User: The target is a metallo-beta-lactamase domain-containing protein from Propionibacteriaceae.

Target sequence: MLIQPITVSPWQSNCYLVRASEGAREVLIVDPGVTATEPVAAAIDDEGLTPVALFATHGHYDHIGDAHALAARFDIPLYLADDDQHLVTRPGDGLGPHGTAIVEQITGSADAPPVADLRGYGSPVEVAGLTVTPFAAPGHTLGSTLLSVTDGDVTVVFTGDVLFNGTIGRTDLPGGSMNQMRATLASIVEEFPPDSPLLPGHGQPTTLGNEIASNPYLQPNTL

Starting minibinder: LRILDNPWMPVNEMIAEILRYLGIKIAIAFRGDPEKVREILEFIGLTPEQSDEVMREVDAEFAR

This is the structural model for those sequences.
């Protein structure tokens, strides 16, 4: 498995390109946030790759804002949890009371175009020689989802804005809940091995074991 | 961290760089308690060989 991180948007979110091997031409796009179109298309063209699907960890604008453009450009589906799908065309609704004005300032429009092939999460998705297994992780948003991606030998977990190196996602935006986040974090610690590599929606990569050992929000008295 | 500077990094190399980076931080933070350092390093995903390498590197740094 090969991964290329691309920092996008004014919030410096992580977009990830994923392919099964050096010889693989098919590629997945994880979290195609606003401003992702040009750098993602450039990386794809430089290697002669074929994008096959977009996967979103959640429906915030810095993680899906360019999904419509990339989906139309490559004629591919977007996967996003049902509870966040309303944010595809109304990105400001996820960003609090000033969200619509923020989106309008960035793109000149409060609304975004739809995605023609918009899919929910359910069963694992087998595509591009990879298996994408969704894990429902509400707390940052209702539709927040961890994406466990494996090539059969190596597994990585895209954590979106649920769990970061040294912190967690905020829970005070629309669809956020600290009670759901606590339950989600407890489930992650139980479900995933400590050696699981974590690729967050912002900041540095980590492992679950490192976050169990040192993250203030994963200490026994905090959970 | 090298993964931010390298396009299309193999995940095995990415994991090794992450584990080395995190392991050095842990070995510095718990310096003087080698049994505890090993326990934490193996818990976060280092092999015994990787733990030995990290601990030797930190010990050499503090011996100067």
């Amino acid at each position: 498995m090969l991964i290329q991180p691309i920092t996008v948007s004014p919030w410096q979110s992580n977009c990830y390109l994923v392919r099964a091997s050096e010889g693989a031409r098919e590629v997945l796009i994880v979290d195609p946030g606003v401003t992702a179109t040009e750098p993602v298309a450039a990386a794809i063209d430089d290697e002669g790759l074929t994008p096959v699907a977009l996967f979103a960890t959640h429906g915030h604008y810095d993680h899906i804002g360019d999904a419509h453009a990339l989906a139309a450009r490559f004629d591919i589906p977007l996967y996003l949890a049902d509870d966040d799908q309303h944010l595809v065309t109304r990105p400001g609704d996820g960003l609090g009371p000033h969200g619509t004005a923020i989106v309008e300032q960035i793109t000149g429009s409060a609304d975004a175009p739809p995605v023609a092939d918009l899919r929910g999460y359910g069963s694992p998705v087998e595509v591009a020689g990879l298996t994408v297994t969704p894990f429902a992780a509400p707390g940052h948003t209702l539709g927040s989802t961890l994406l466990s991606v494996t090539d059969g030998d190596v597994t990585v977990v895209f954590t979106g804005d649920v769990l970061f190196n040294g912190t967690i996602g905020r829970t005070d935006l629309p669809g956020g809940s600290m009670n759901q986040m606590r339950a989600t974090l407890a489930s992650i610690v139980e479900e995933f091995p400590p050696d699981s590599p974590l690729l967050p929606g912002h900041g540095q990569p980590t492992t679950l074991g490192n976050e169990i050992a040192s993250n203030p929000y994963l200490q026994p008295n905090t959970l | 961290l090298r993964i931010l500077d390298n396009p299309w990094m193999p995940v095995n190399e990415m994991i090794a760089e992450i584990l080395r980076y995190l392991g050095i931080k842990i070995a510095i933070a718990f310096r003087g308690d080698p049994e505890k350092v090993r326990e934490i390093l193996e818990f976060i995903g280092l092999t015994p060989e990787q733990s030995d390498e990290v601990m030797r590197e930190v010990d050499a740094e503090f011996a100067r």

Reply: Every structure and effect described here comes from computational prediction, not measurement.

User: What happens with glutamate in place of the binder's Arg2, glycine in place of Pro7 and phenylalanine in place of Met14?

Reply: Arg2 has no steady contact, Pro7 grazes target Gln4, and Met14 rests on target Leu199. Predicted binding is about the same, so the starting design remains the incumbent. Phe14 also reaches target Pro205, and binder Trp8 adds target Ile3 and Val18, without evident benefit.

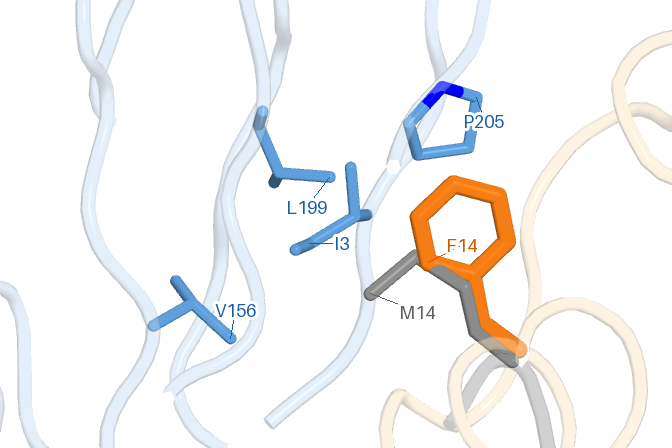
Phenylalanine (orange) in place of Met14 (gray), with target Leu199 and Pro205 (blue). Only one of the repeated predictions is pictured each time, with dashes for its possible hydrogen bonds; the text goes by what most predictions agree on, which may be fewer bonds.

User: What about isoleucine in place of Leu1 and Leu19, and leucine in place of Ile18?

Reply: Ile18, in the first helix, sits against target Pro205 and Thr206, while both leucines skim that stretch. Predicted binding is far weaker, and no reliable pose emerges. These mutations preserve size and hydrophobicity, so side-chain branching probably matters at one or more positions.

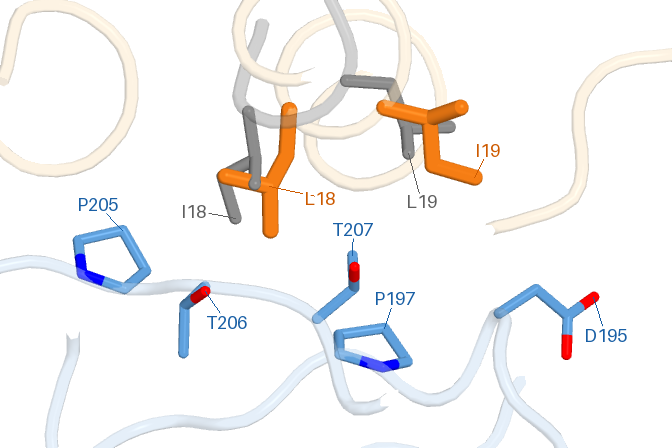
Leucine in place of Ile18 and isoleucine in place of Leu19, with target Pro205, Thr206 and Thr207.

User: And valine in place of Leu4, with threonine in place of Ile15?

Reply: Leu4 lies against target Pro5, and Ile15 against target Pro197. The pair is predicted to diminish binding sharply, leaving the binder's placement uncertain. Shorter or more polar side chains may cover these prolines poorly.

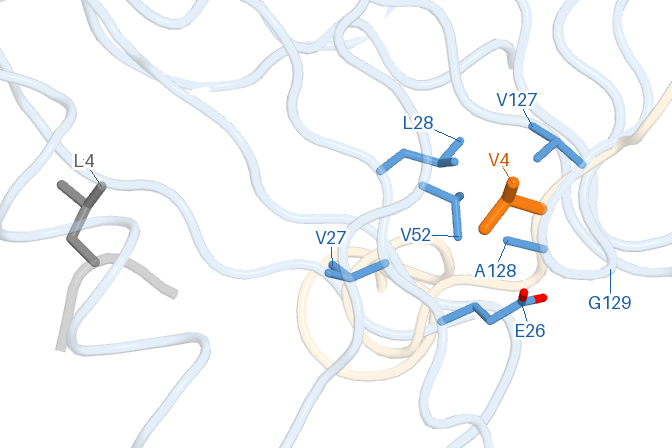
Valine in place of Leu4, overlaid on the incumbent's pose, with target Val27, Leu28 and Val127.

User: How about aspartate in place of Pro10 and tyrosine in place of Phe30?

Reply: Pro10 brushes target Met1 and Leu2, and Phe30 has no lasting contact. Predicted binding is stronger, making this the incumbent. Both positions keep their roles, while binder Trp8 trades target Val27 for Ile3. Aspartate might stabilize the start of the first helix, but neither mutation is tested alone.

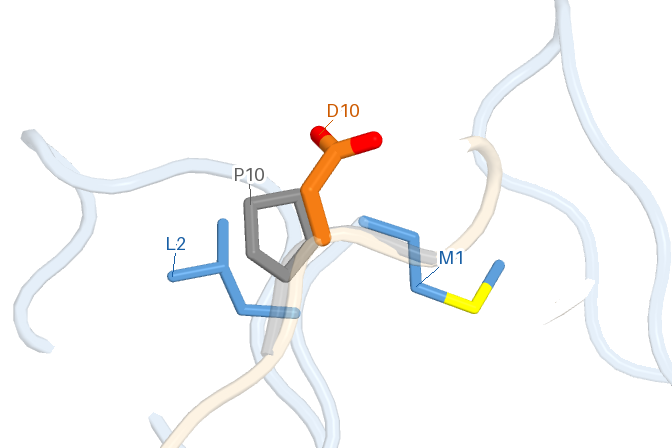
Aspartate in place of Pro10, with target Met1 and Leu2.

User: What of threonine in place of Pro7 and leucine in place of Tyr21?

Reply: In the incumbent, Pro7 meets target Gln4, and Tyr21 meets target Gln204. Predicted binding hardly changes, so the incumbent stays. Thr7 only grazes the target and Leu21 makes no steady contact, suggesting that both old contacts are dispensable.

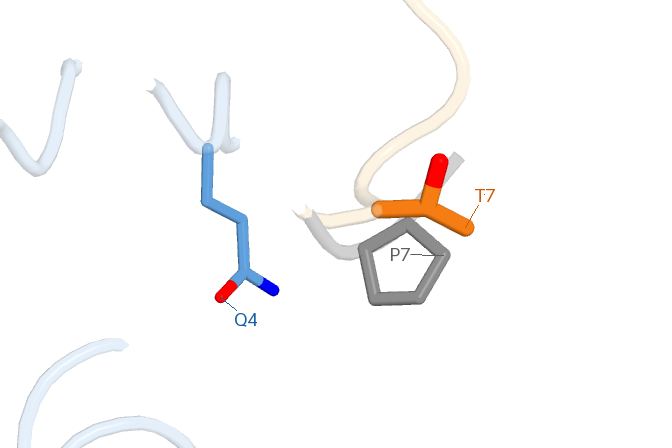
Threonine in place of Pro7, with target Gln4.

User: And valine in place of Trp8, with histidine in place of Ile44?

Reply: Trp8, in the N-terminal loop, nestles among target Leu2, Ile3, Leu17, Arg19 and Leu49 and hydrogen-bonds to Gln4. Ile44, in the second helix, touches target Gly209 and Asn210 and makes a backbone hydrogen bond to Thr207. Predicted binding is much weaker, with no dependable pose. Valine probably cannot fill the indole's space, though the more polar histidine may share the blame.

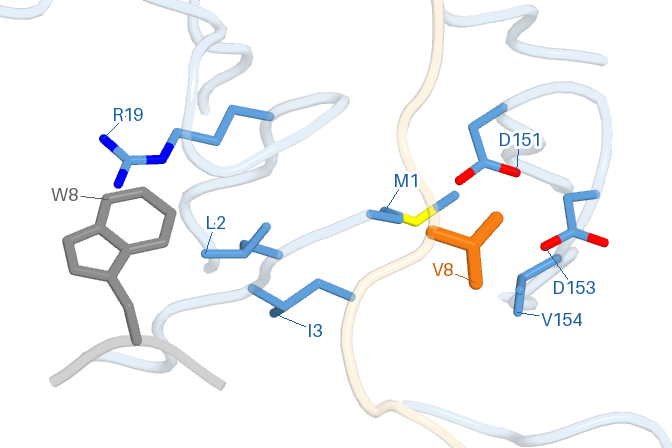
Valine in place of Trp8, overlaid on the incumbent's pose, with target Leu2, Ile3 and Arg19.

User: What about lysine in place of Leu4 and alanine in place of Ile15?

Reply: The old residues cover target Pro5 and Pro197, respectively. These mutations are predicted to diminish binding greatly, and the binder cannot be placed with confidence. Lost hydrophobic coverage is again a plausible cause.

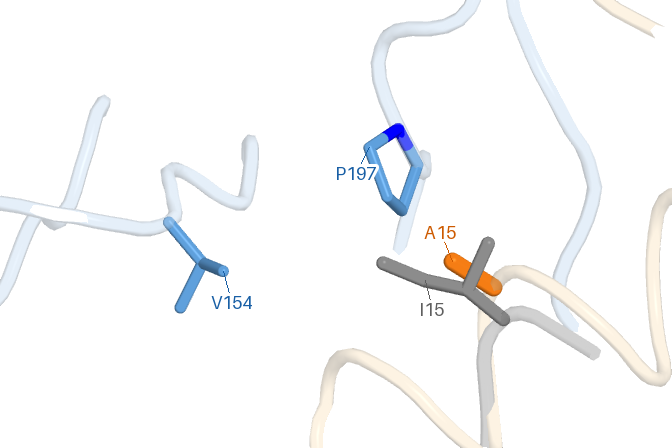
Alanine in place of Ile15, with target Val154 and Pro197.

User: How about methionine in place of Ile3, leucine in place of Val11 and phenylalanine in place of Ile18?

Reply: Binder Ile3 and Ile18 both touch target Pro205. Val11 fits among target Met1, Ile3, Val154 and Val156, its backbone hydrogen-bonded to Met1's. Predicted binding is far weaker, and the pose is unresolved. The longer side chains may crowd closely fitting sites.

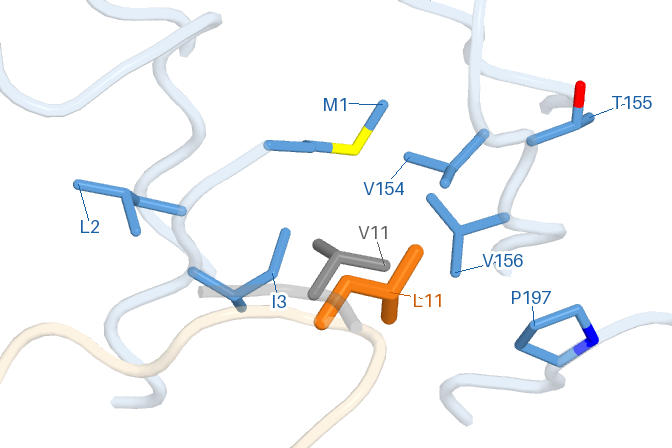
Leucine in place of Val11, with target Met1, Ile3, Val154 and Val156.

User: What happens with arginine in place of Asn12 and lysine in place of Glu42?

Reply: Asn12, in the first helix, just reaches target Val154, while Glu42 has no stable contact. The pair is predicted to boost binding, and this design becomes the incumbent. Arg12 leans on Val154 and forms a salt bridge with target Asp153. Lys42 stays uninvolved, so that charge pairing is the likelier cause.

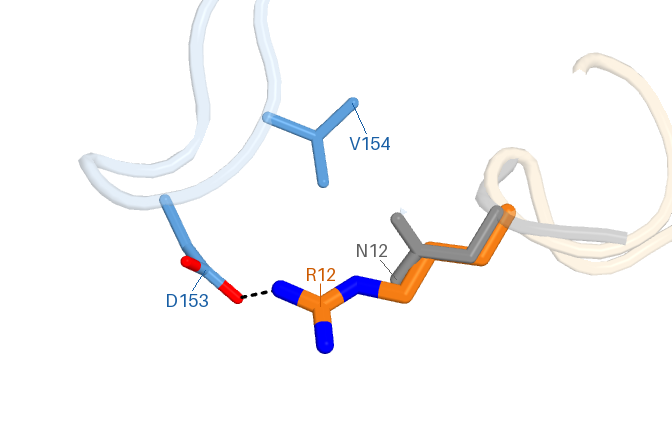
Arginine in place of Asn12, with target Asp153 and Val154.

User: And leucine in place of both Phe43 and Phe62?

Reply: Phe43 lies across target Pro194, Gly209 and Ile212, whereas Phe62, in the third helix, has no steady contact. Predicted binding is weaker. Leu43 loses Ile212, suggesting that the ring's reach matters, although Leu62 could affect the binder's fold.

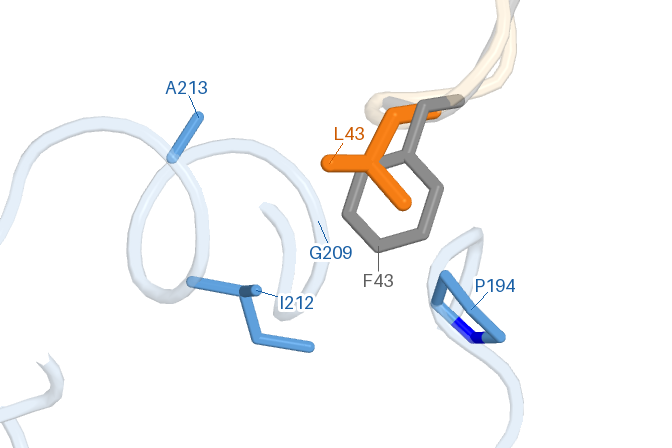
Leucine in place of Phe43, with target Pro194, Gly209 and Ile212.

User: What about glycine in place of Pro7 and valine in place of Ile18?

Reply: Pro7 brushes target Gln4, and Ile18 rests on target Pro205 and Thr206. Here predicted binding is stronger, and both mutations carry forward. Val18 keeps those contacts, binder Trp8 swaps packing against target Glu47 for a hydrogen bond, and binder Leu1 loses target Gln204 and Pro205. A compact, beta-branched residue may suit position 18, though glycine could contribute.

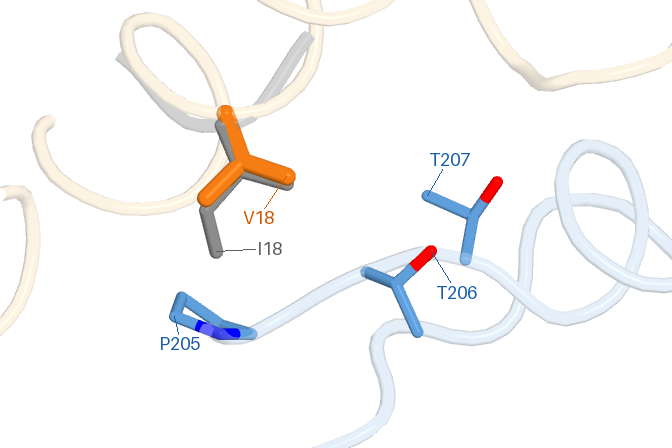
Valine in place of Ile18, with target Pro205, Thr206 and Thr207.

User: How about leucine in place of Asp5, proline in place of Met14 and asparagine in place of Ile15?

Reply: Asp5 skims target Pro5, while Met14 and Ile15 cover target Leu199 and Pro197. Predicted binding is much weaker. The binder adopts another pose, with Leu5 on target Pro205, Pro14 on target Trp11, and Asn15 contacting target Pro10 and Gln12. Proline may disrupt the helix, and asparagine probably suits the original hydrophobic patch poorly.

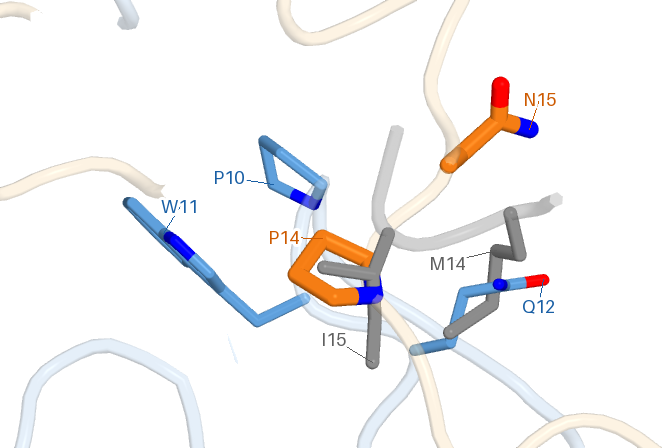
Proline in place of Met14 and asparagine in place of Ile15, with the incumbent superimposed, beside target Pro10, Trp11 and Gln12.

User: What of phenylalanine in place of Ile15, lysine in place of Ala29 and arginine in place of Glu39?

Reply: Only Ile15 consistently touches the target, at Pro197. The combination is predicted to boost binding and becomes the incumbent. Phe15 spans target Pro197, Leu199, Pro205 and Thr207. Lys29 and Arg39 make no steady contacts, so the ring's broader coverage likely explains the gain.

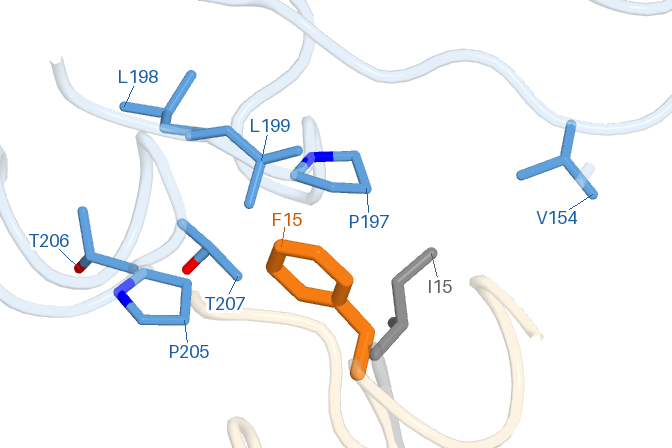
Phenylalanine in place of Ile15, with target Pro197, Leu199, Pro205 and Thr207.

User: And methionine in place of Leu1, isoleucine in place of Phe15 and valine in place of Phe43?

Reply: Leu1 touches target Gln204, Phe15 covers the patch just described, and Phe43 spans target Pro194, Gly209 and Ile212. Predicted binding is far weaker. Binder Met1 has no lasting contact, Ile15 keeps only Pro197, and Val43 merely grazes Pro194 and Gly209. Removing both rings probably leaves too little packing.

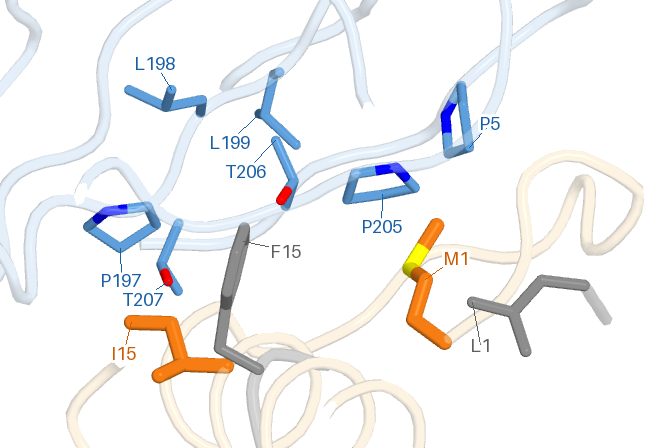
Isoleucine in place of Phe15 and methionine in place of Leu1, with target Pro197, Leu199 and Pro205.

User: What about tryptophan in place of Phe15 and threonine in place of Leu19?

Reply: Phe15 covers the same patch, and Leu19 brushes target Thr207. The pair is predicted to diminish binding markedly. Trp15 keeps target Pro197 and Thr207 but trades Leu199 and Pro205 for Ser196. Although binder Leu1 gains target Pro205, Leu4 loses target Pro5, and Ile44 loses its hydrogen bond to Thr207. The indole may be too bulky, though threonine could also unsettle the helix.

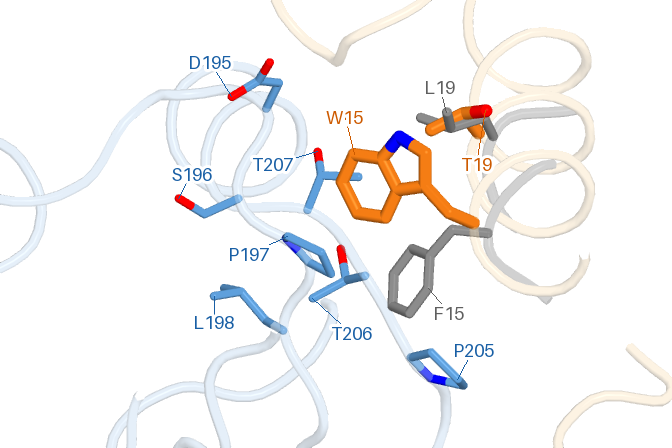
Tryptophan in place of Phe15 and threonine in place of Leu19, with target Ser196, Pro197 and Thr207.

User: Which design is best overall?

Reply: The incumbent, whose predicted binding is far stronger than the starting design's, with a confidently modelled interface. It carries Gly7, Asp10, Arg12, Phe15, Val18, Lys29, Tyr30, Arg39 and Lys42.

Final sequence: LRILDNGWMDVREMFAEVLRYLGIKIAIKYRGDPEKVRRILKFIGLTPEQSDEVMREVDAEFAR

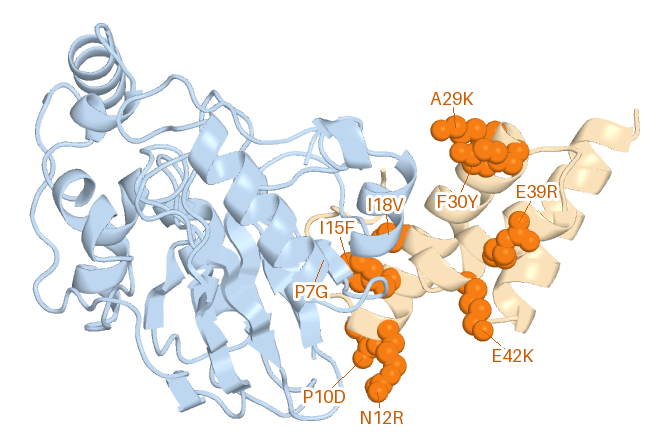
The final complex, with the target pale blue, the binder pale orange and mutated side chains as orange spheres.

User: What does this target want from a binder?

Reply: The predictions favor closely fitted hydrophobic side chains. Near the target's N-terminus, that means binder Leu4, a large aromatic Trp8 and a compact Val11, with backbone hydrogen bonds from Met9 and Val11. Further along, they favor Phe15 across target Pro197, Leu199 and Pro205, a small branched Val18 on Pro205, and Phe43 and Ile44 around target Gly209. A positive Arg12 complements target Asp153.

They disfavor small or polar residues and tryptophan at binder position 15, shrinking positions 8 or 43, enlarging 11 or 18, and proline at 14. Because every design changes several residues together, these preferences remain inferences.